# Substitutions in a nanobody against a clostridial DUF3168 protein

The surface covered by this nanobody lay on a DUF3168 domain-containing protein from Clostridium. It comprised a patch of strands bearing aromatic side chains, a loop mixing acidic, polar and hydrophobic residues, and a second loop carrying threonines.

Target sequence: MIPFLIELTKEFKKVCKESYLEINTSEKVIYPYLTFSYSSEILENKREGFYIEVDIFDSCGADTLKLEQLTEDIRQHFLKSSILTEKVLLQFKVGSRRMIPTTNKHIKRRWLQLYCKVDWRE

Starting nanobody: QLQLVESGGGLVQAGGSLRLSCTASGSTYYMGWFRQGPGKEREFVAVIDWSSGRTYYVDSVKGRFTISRDNAKNTLYLQMNSLKSEDTAVYYCAALGNRGIKSFDYWGKGTRVTVSS

This is the structural model for those sequences.
Amino acid sequence: MIPFLIELTKEFKKVCKESYLEINTSEKVIYPYLTFSYSSEILENKREGFYIEVDIFDSCGADTLKLEQLTEDIRQHFLKSSILTEKVLLQFKVGSRRMIPTTNKHIKRRWLQLYCKVDWRE
Amino acid sequence: QLQLVESGGGLVQAGGSLRLSCTASGSTYYMGWFRQGPGKEREFVAVIDWSSGRTYYVDSVKGRFTISRDNAKNTLYLQMNSLKSEDTAVYYCAALGNRGIKSFDYWGKGTRVTVSS
Repeated sequence: MIPFLIELTKEFKKVCKESYLEINTSEKVIYPYLTFSYSSEILENKREGFYIEVDIFDSCGADTLKLEQLTEDIRQHFLKSSILTEKVLLQFKVGSRRMIPTTNKHIKRRWLQLYCKVDWRE
Repeated sequence: QLQLVESGGGLVQAGGSLRLSCTASGSTYYMGWFRQGPGKEREFVAVIDWSSGRTYYVDSVKGRFTISRDNAKNTLYLQMNSLKSEDTAVYYCAALGNRGIKSFDYWGKGTRVTVSS
């Protein structure tokens, strides 16, 4: 579990510097940022699957073009992506994407679903 | 609007224990602790998801500090054991009160913890 979260966090930070598990834990919030959460399932043959929910936040008004581009960059980063280490093979798929309203008109939120299949090599 | 009031800070000897409390005046989704040591930037310590009770800690306090909550009293706790001199700091309570974001938006005024050798 912990090695998976470490690798996942590294991958998010390649496309968004402000990437956090569950909640942004920085004192000073820098936009854009994302948070991710997960749930897991046991698959046959000791494989494990992870449903990953990503929320992307930006402080923008009506012009959401940069937020849309960031959301697409994240999607493309994980599209058919694989990470192979000595211990594990991670295989990503991309699912749904949607806009989620916020209570603050100046903060826009996008939501992206990923799936990661984990095959243990040792 | 949402107000956070810390208590429980004080002077304690190294190896000792202290419990911090933080009472919120309204509903929260996440609550946590940050600290600021002398000459340092404020840093994350621990957070709890208010509904699920799931917790997260900075590595330096794992196994020594325990974050918990009492839903009925709307109160957050930080049990600090095996205290070290590097734990000396002002400890701040923080909360996520705004549904729709995932960052802390309310802060307490802090309570001072001094760990003497």

All structures and outcomes described here were computed predictions, not experimental observations. Residues were numbered sequentially along each chain, without an antibody numbering scheme. At each step, a script made substitutions in the template, meaning the best design so far, and the variant was ranked against it.

## 1. Positions 102 and 103

The first step combined K to D at position 102 with S to V at position 103, and the variant ranked far worse. Both positions lay in CDR3, the binder's third complementarity-determining loop. Binder K102 had packed against target T35 and F57, with backbone hydrogen bonds to N24 and Y33, while binder S103 rested against N24. The variant could not be placed reliably on the target, and the effects of charge reversal and hydroxyl loss could not be separated.

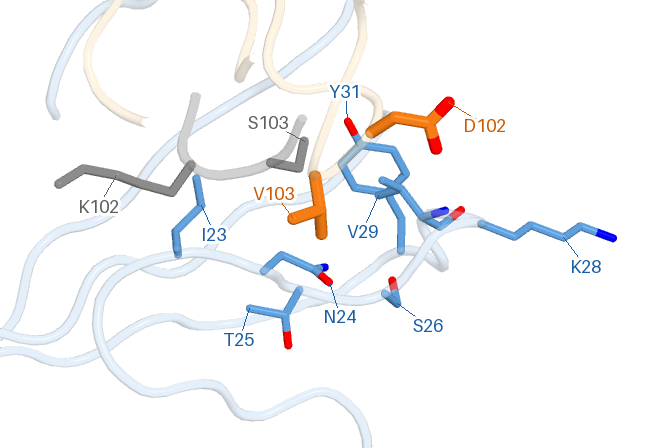
K to D at position 102 and S to V at position 103, overlaid on the earlier pose near target N24, T25 and V29, with old side chains gray, new ones orange and target residues blue. These views use one predicted model apiece and draw its polar contacts as dashes; the discussion ignores those that don't recur across predictions.

## 2. Position 102

On its own, K to N at position 102 ranked far worse. No dependable binding geometry emerged, although asparagine could in principle make the same backbone hydrogen bonds. This suggested that the lysine side chain mattered, through its charge or its long reach toward target T35 and F57.

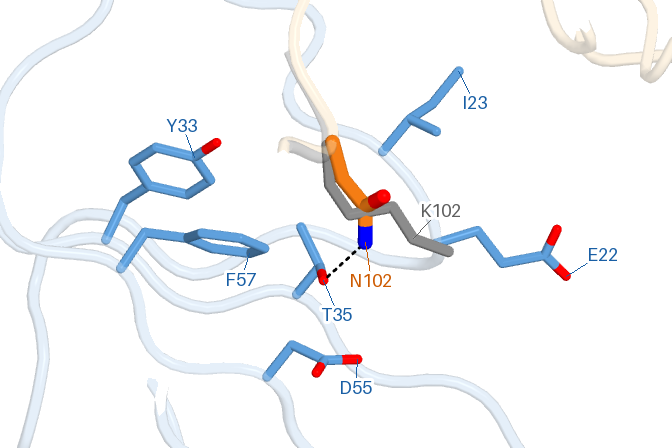
K to N at position 102, with target Y33, T35, D55 and F57.

## 3. Positions 30 and 56

Pairing Y to E at position 30 with Y to D at position 56 produced a far worse ranking. Both binder tyrosines had hydrogen-bonded to target E22, with Y30 in CDR1 lying against target I23, and Y56, at the edge of CDR2, against L21 and E22. Acidic replacements plausibly removed this packing and repelled E22, although the variant's position was too uncertain to confirm it.

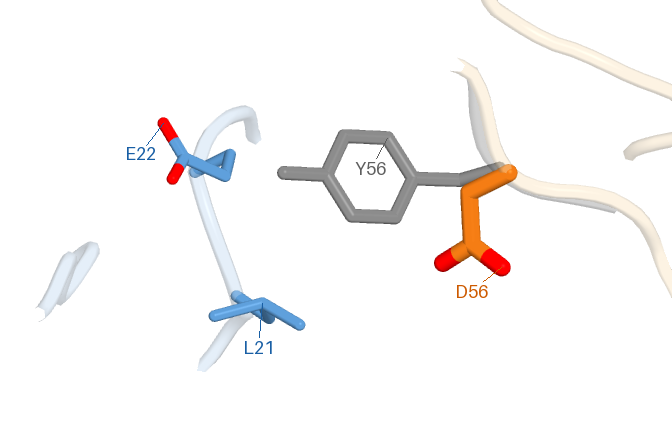
Y to D at position 56, superimposed on the earlier pose beside target L21 and E22.

## 4. Position 103

The substitution of S to M at position 103 ranked worse. The binder's small serine had sat against target N24, and the methionine variant lacked a well-defined placement. A longer, nonpolar side chain may have been poorly suited to this polar neighbor.

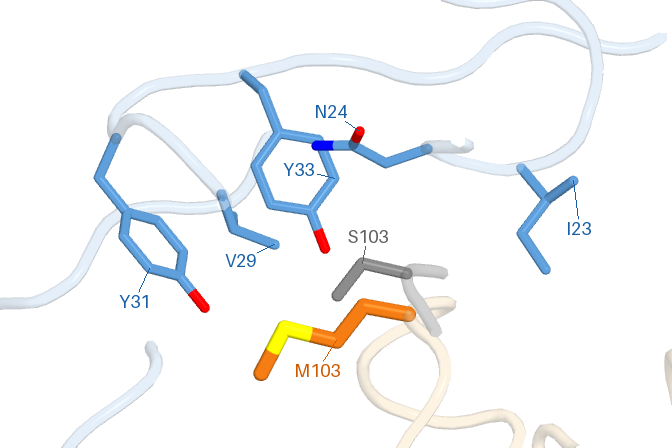
S to M at position 103, among target N24, V29, Y31 and Y33.

## 5. Position 99

With R to Y at position 99, the design ranked far worse. Binder R99, in CDR3, had formed a backbone hydrogen bond with target T103, and the variant yielded no trustworthy complex. Because tyrosine offers the same backbone groups, that contact did not explain the size of the loss.

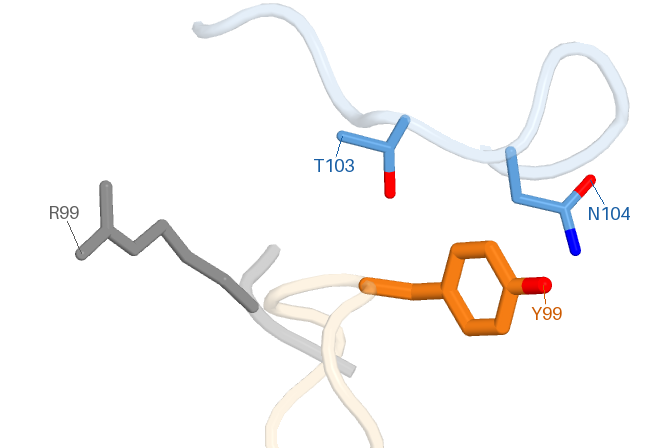
R to Y at position 99, next to target T103 and N104.

## 6. Positions 103 and 104

A variant carrying S to Y at position 103 and F to Y at position 104 ranked far worse. In the template, these residues had met target N24 and I23, respectively. The new contacts could not be established, so added bulk at the first position, added polarity at the second, or both could have been responsible.

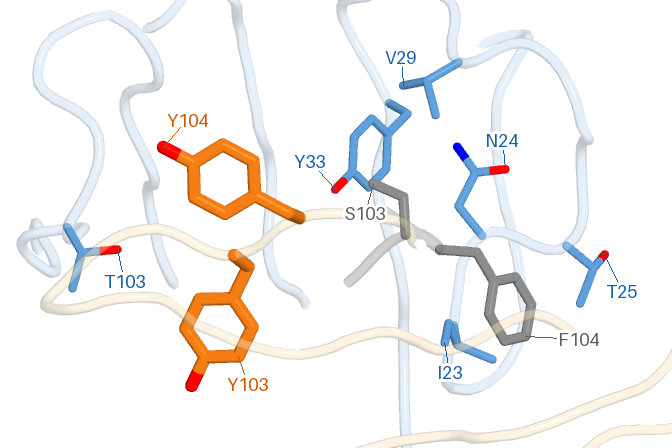
S to Y at position 103 and F to Y at position 104, laid over the earlier pose with target I23, N24, V29 and Y33.

## 7. Position 101

Changing I to F at position 101 left the design ranked far worse. The binder's isoleucine had made a hydrophobic contact with target I107, whereas the variant had no convincing docked arrangement. Since phenylalanine is also hydrophobic, the size or shape of its rigid ring was the likelier difficulty.

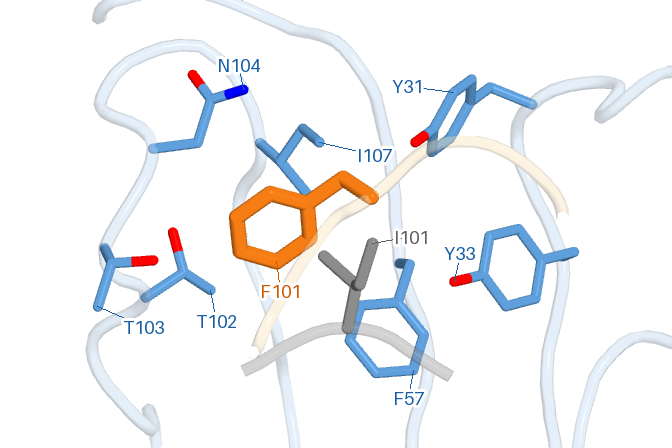
I to F at position 101, overlaid on the earlier pose near target Y33, F57 and I107.

## 8. Position 102

The next substitution, K to V at position 102, ranked far worse. The orientation of the binder became uncertain. Valine is short, branched and uncharged, and probably could not reproduce the packing of lysine on target T35 and F57. Thus neither a short polar nor a short hydrophobic residue had stood in for lysine.

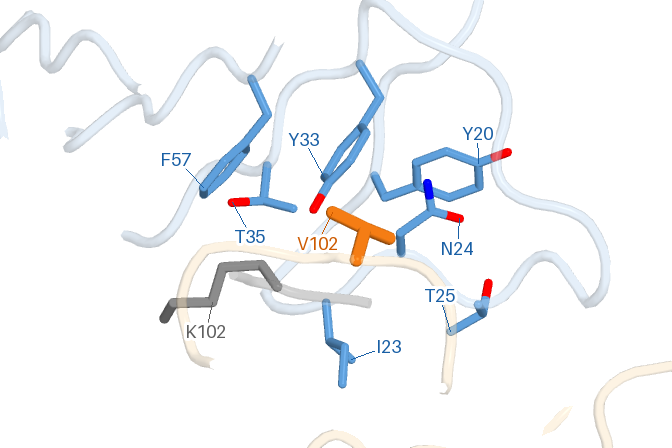
K to V at position 102, placed on the earlier pose with target N24, Y33, T35 and F57.

## 9. Position 104

Made alone, F to Y at position 104 ranked far worse. Binder F104 had lain against target I23, and adding a hydroxyl was enough to prevent a reliable placement, perhaps because it would be buried without room or a partner. This substitution could have sufficed for the loss in step 6, leaving tyrosine at position 103 unresolved. The starting design remained the template.

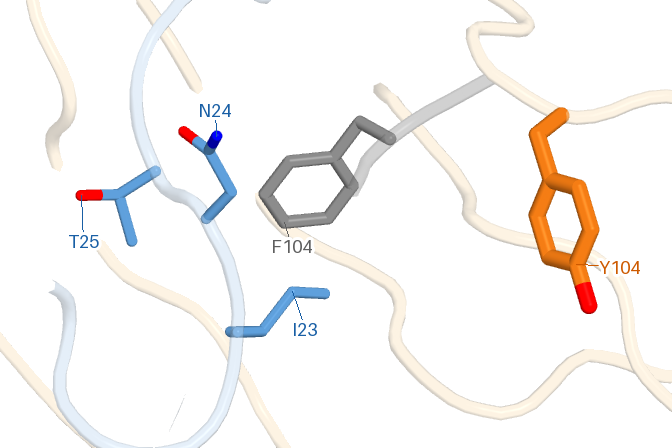
F to Y at position 104, superimposed on the earlier pose beside target I23, N24 and T25.

## 10. Position 49

The substitution of D to N at position 49 ranked far better and was carried forward. Binder D49, in CDR2, had made no consistent target contact, and the asparagine only grazed target E22. Elsewhere, binder S103 lost its packing against target N24.

Direct contacts therefore did not account for the gain. One reasonable inference was electrostatic: asparagine preserves the approximate shape of aspartate without its negative charge, which could have relieved repulsion from E22.

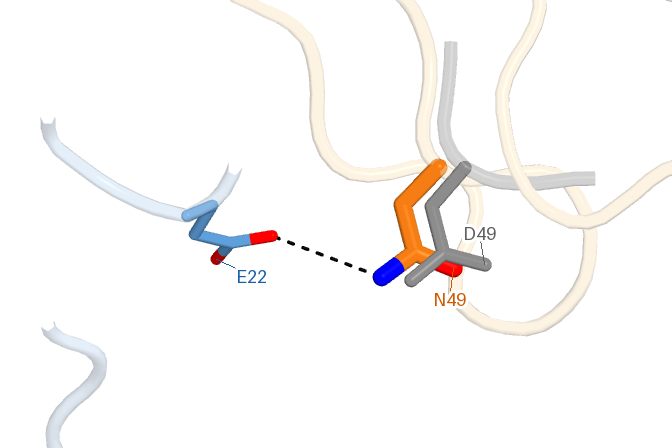
D to N at position 49, with target E22.

## 11. Position 100

Introducing G to F at position 100 gave a design that ranked better and became the template. The binder's glycine had only brushed target F57, T102 and R109, whereas phenylalanine packed against T102 and T103. Binder S103 also gained a hydrogen bond to target Y33, while binder N98 lost its bond to target T103. The benefit could have come from the new packing or from a less flexible CDR3.

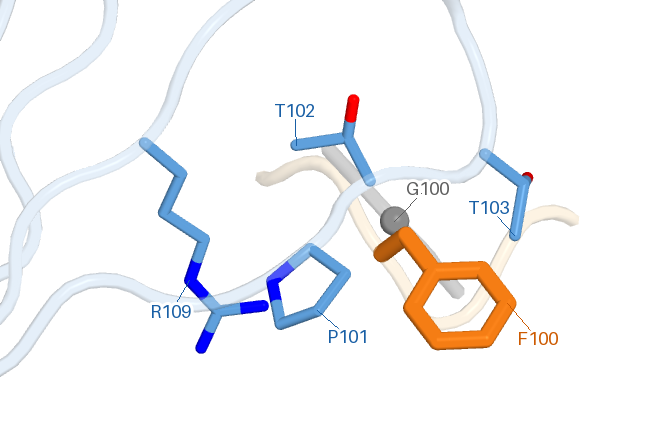
G to F at position 100, beside target P101, T102, T103 and R109.

## 12. Position 101

The variant with I to N at position 101 ranked worse. In this template, the isoleucine made only light contact with target Y33 and F57, and asparagine retained just a marginal contact with F57. Together with step 7, this suggested a preference for a moderately sized aliphatic side chain beside the target's aromatic patch.

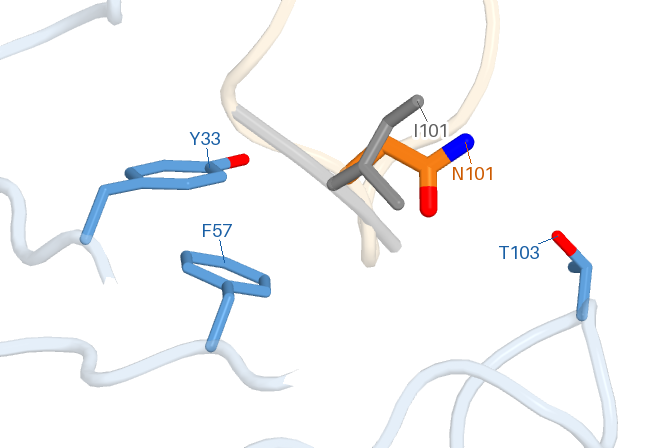
I to N at position 101, near target Y33, F57 and T103.

## 13. Position 100

After F to A at position 100, the ranking was essentially unchanged, and the template kept phenylalanine. Alanine still packed against target T102, lost T103 and formed a backbone hydrogen bond to R109, while binder I101 settled against target F57. The ring thus appeared dispensable. Either these contacts compensated for it, or much of the gain in step 11 had come simply from replacing glycine.

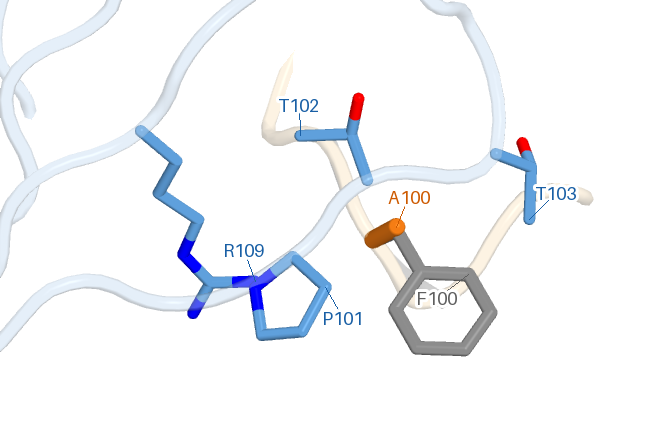
F to A at position 100, with target P101, T102, T103 and R109.

## 14. Position 102

Repeated in the template containing N49 and F100, K to V at position 102 again ranked far worse. Lysine had retained its backbone bonds to target N24 and Y33 and its packing on T35 and F57, and without it the complex was poorly defined. Gains elsewhere had evidently not relaxed the requirement here.

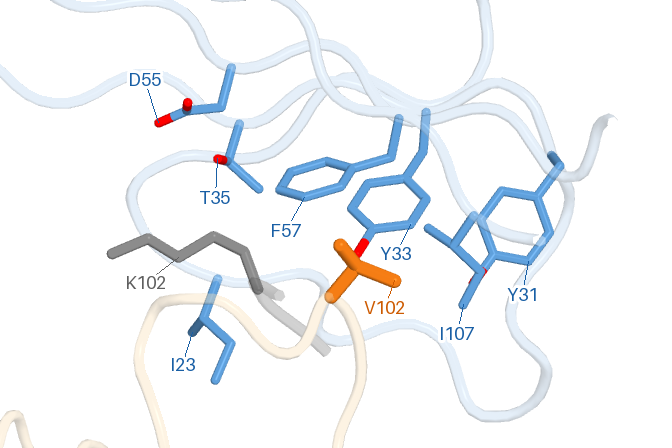
K to V at position 102, laid over the earlier pose among target Y33, T35, D55 and F57.

## 15. Position 104

Substituting F to L at position 104 made the design rank worse. Leucine preserved the contact with target I23, and new packing appeared between binder S103 and target N24 and Y33, and between binder W107 and target E27. These additions did not offset the change, possibly because leucine filled the space beside I23 less well than a flat phenyl ring.

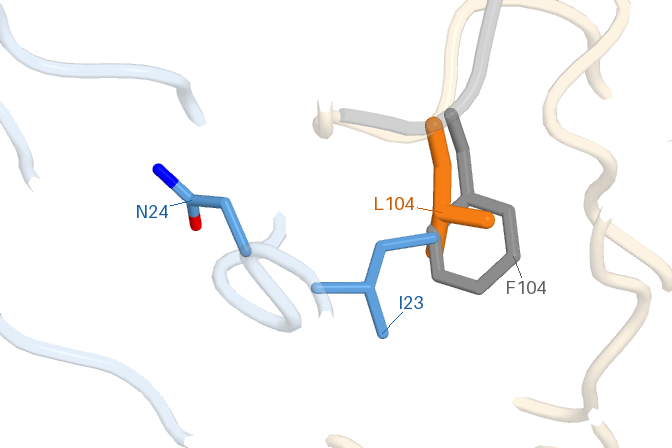
F to L at position 104, next to target I23 and N24.

## 16. Positions 56 and 103

Together, Y to K at position 56 and S to N at position 103 ranked better, and both entered the template. Lysine gave up the tyrosine's packing and its hydrogen bond to target E22, keeping only a glancing contact with L21. Asparagine maintained the hydrogen bond to target Y33 and added packing against V29 and Y33. In the framework, binder F34 gained contact with target S26 and E27, and binder E41 no longer lay close to the like-charged E27.

A closer fit at position 103 and added positive charge near an acidic loop were both plausible causes, but neither substitution was tested alone.

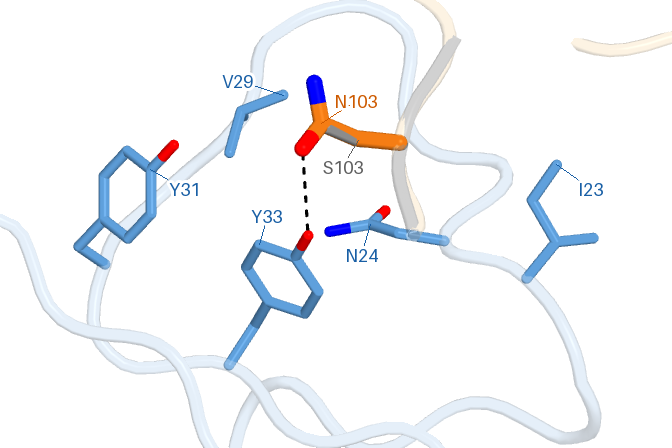
S to N at position 103, among target N24, V29, Y31 and Y33.

## 17. Positions 54 and 100

The combination of R to S at position 54 and F to Y at position 100 ranked about level with the template and was not retained. Binder R54, in CDR2, had formed a salt bridge with target E22, which serine scarcely reached. Tyrosine reproduced the contacts that phenylalanine made in this template, packing on target T102 and T103 with a backbone hydrogen bond to R109. The salt bridge seemed inessential, although opposing effects might have cancelled.

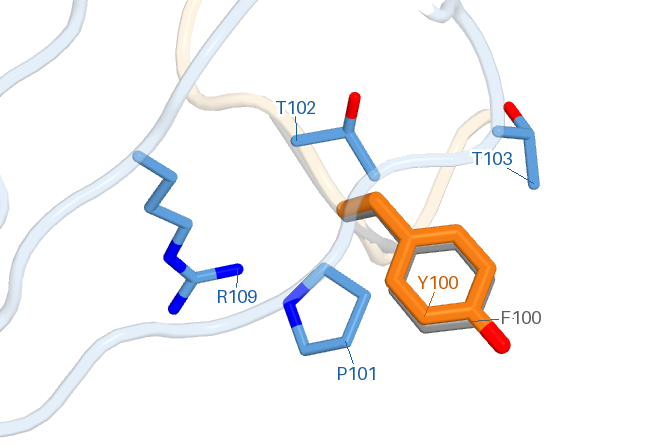
F to Y at position 100, beside target P101, T102, T103 and R109.

## 18. Positions 101 and 104

With I to L at position 101 and F to W at position 104, the design ranked far worse. The original binder residues had packed against target F57 and I23, respectively, and no secure placement was found for the variant. Crowding by tryptophan would have been consistent with the earlier sensitivity of position 104, but the different branching of leucine could also have contributed.

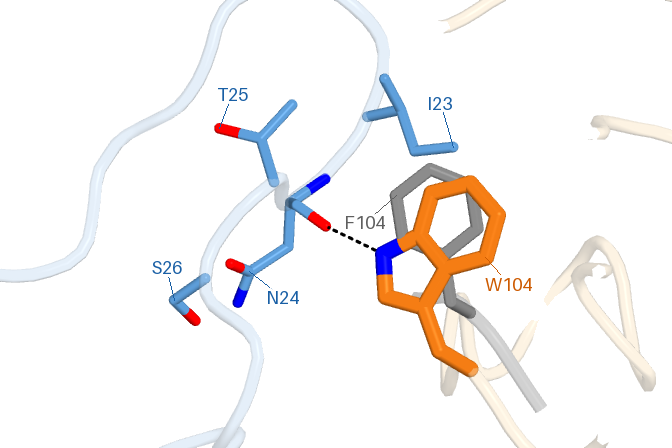
F to W at position 104, with target I23, N24, T25 and S26.

## The final design and the preferences of the target

The best design overall was the template from step 16, which ranked far better than the start and had a confidently predicted interface. It carried D to N at position 49, Y to K at position 56, G to F at position 100 and S to N at position 103.

Final nanobody: QLQLVESGGGLVQAGGSLRLSCTASGSTYYMGWFRQGPGKEREFVAVINWSSGRTKYVDSVKGRFTISRDNAKNTLYLQMNSLKSEDTAVYYCAALGNRFIKNFDYWGKGTRVTVSS

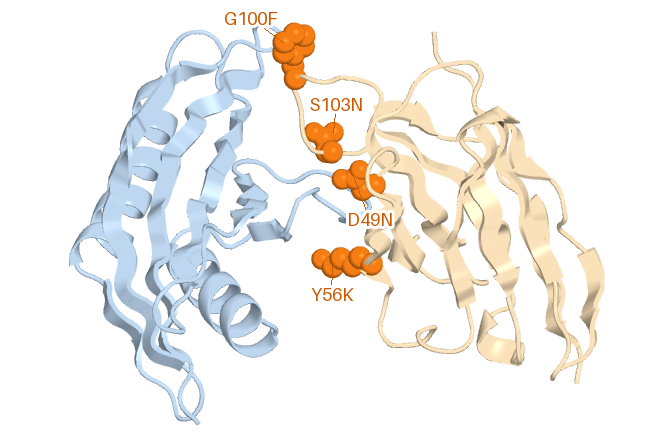
The whole final complex, with the target pale blue, the binder pale orange and side chains that differ from the start as orange spheres.

The predictions favored a CDR3 that kept lysine at position 102 across target T35 and F57, phenylalanine at 104 against target I23, and isoleucine at 101 beside F57. Arginine was preferred to tyrosine at 99, for unclear reasons. Position 100 was more permissive, with phenylalanine preferred to glycine and alanine serving about equally well. At 103, a compact polar residue able to hydrogen-bond to target Y33 appeared suitable.

Around this core, binder Y30, V47 and L96 enclosed target I23, binder F34 and F44 covered target T25, and binder R42 paired with target E27. Near target E22, the predictions favored neutral asparagine at binder position 49 and accommodated lysine at 56 alongside N103. They argued against acidic residues facing this loop, short replacements for K102, phenylalanine or asparagine at 101, methionine at 103, and the alternatives tried for F104.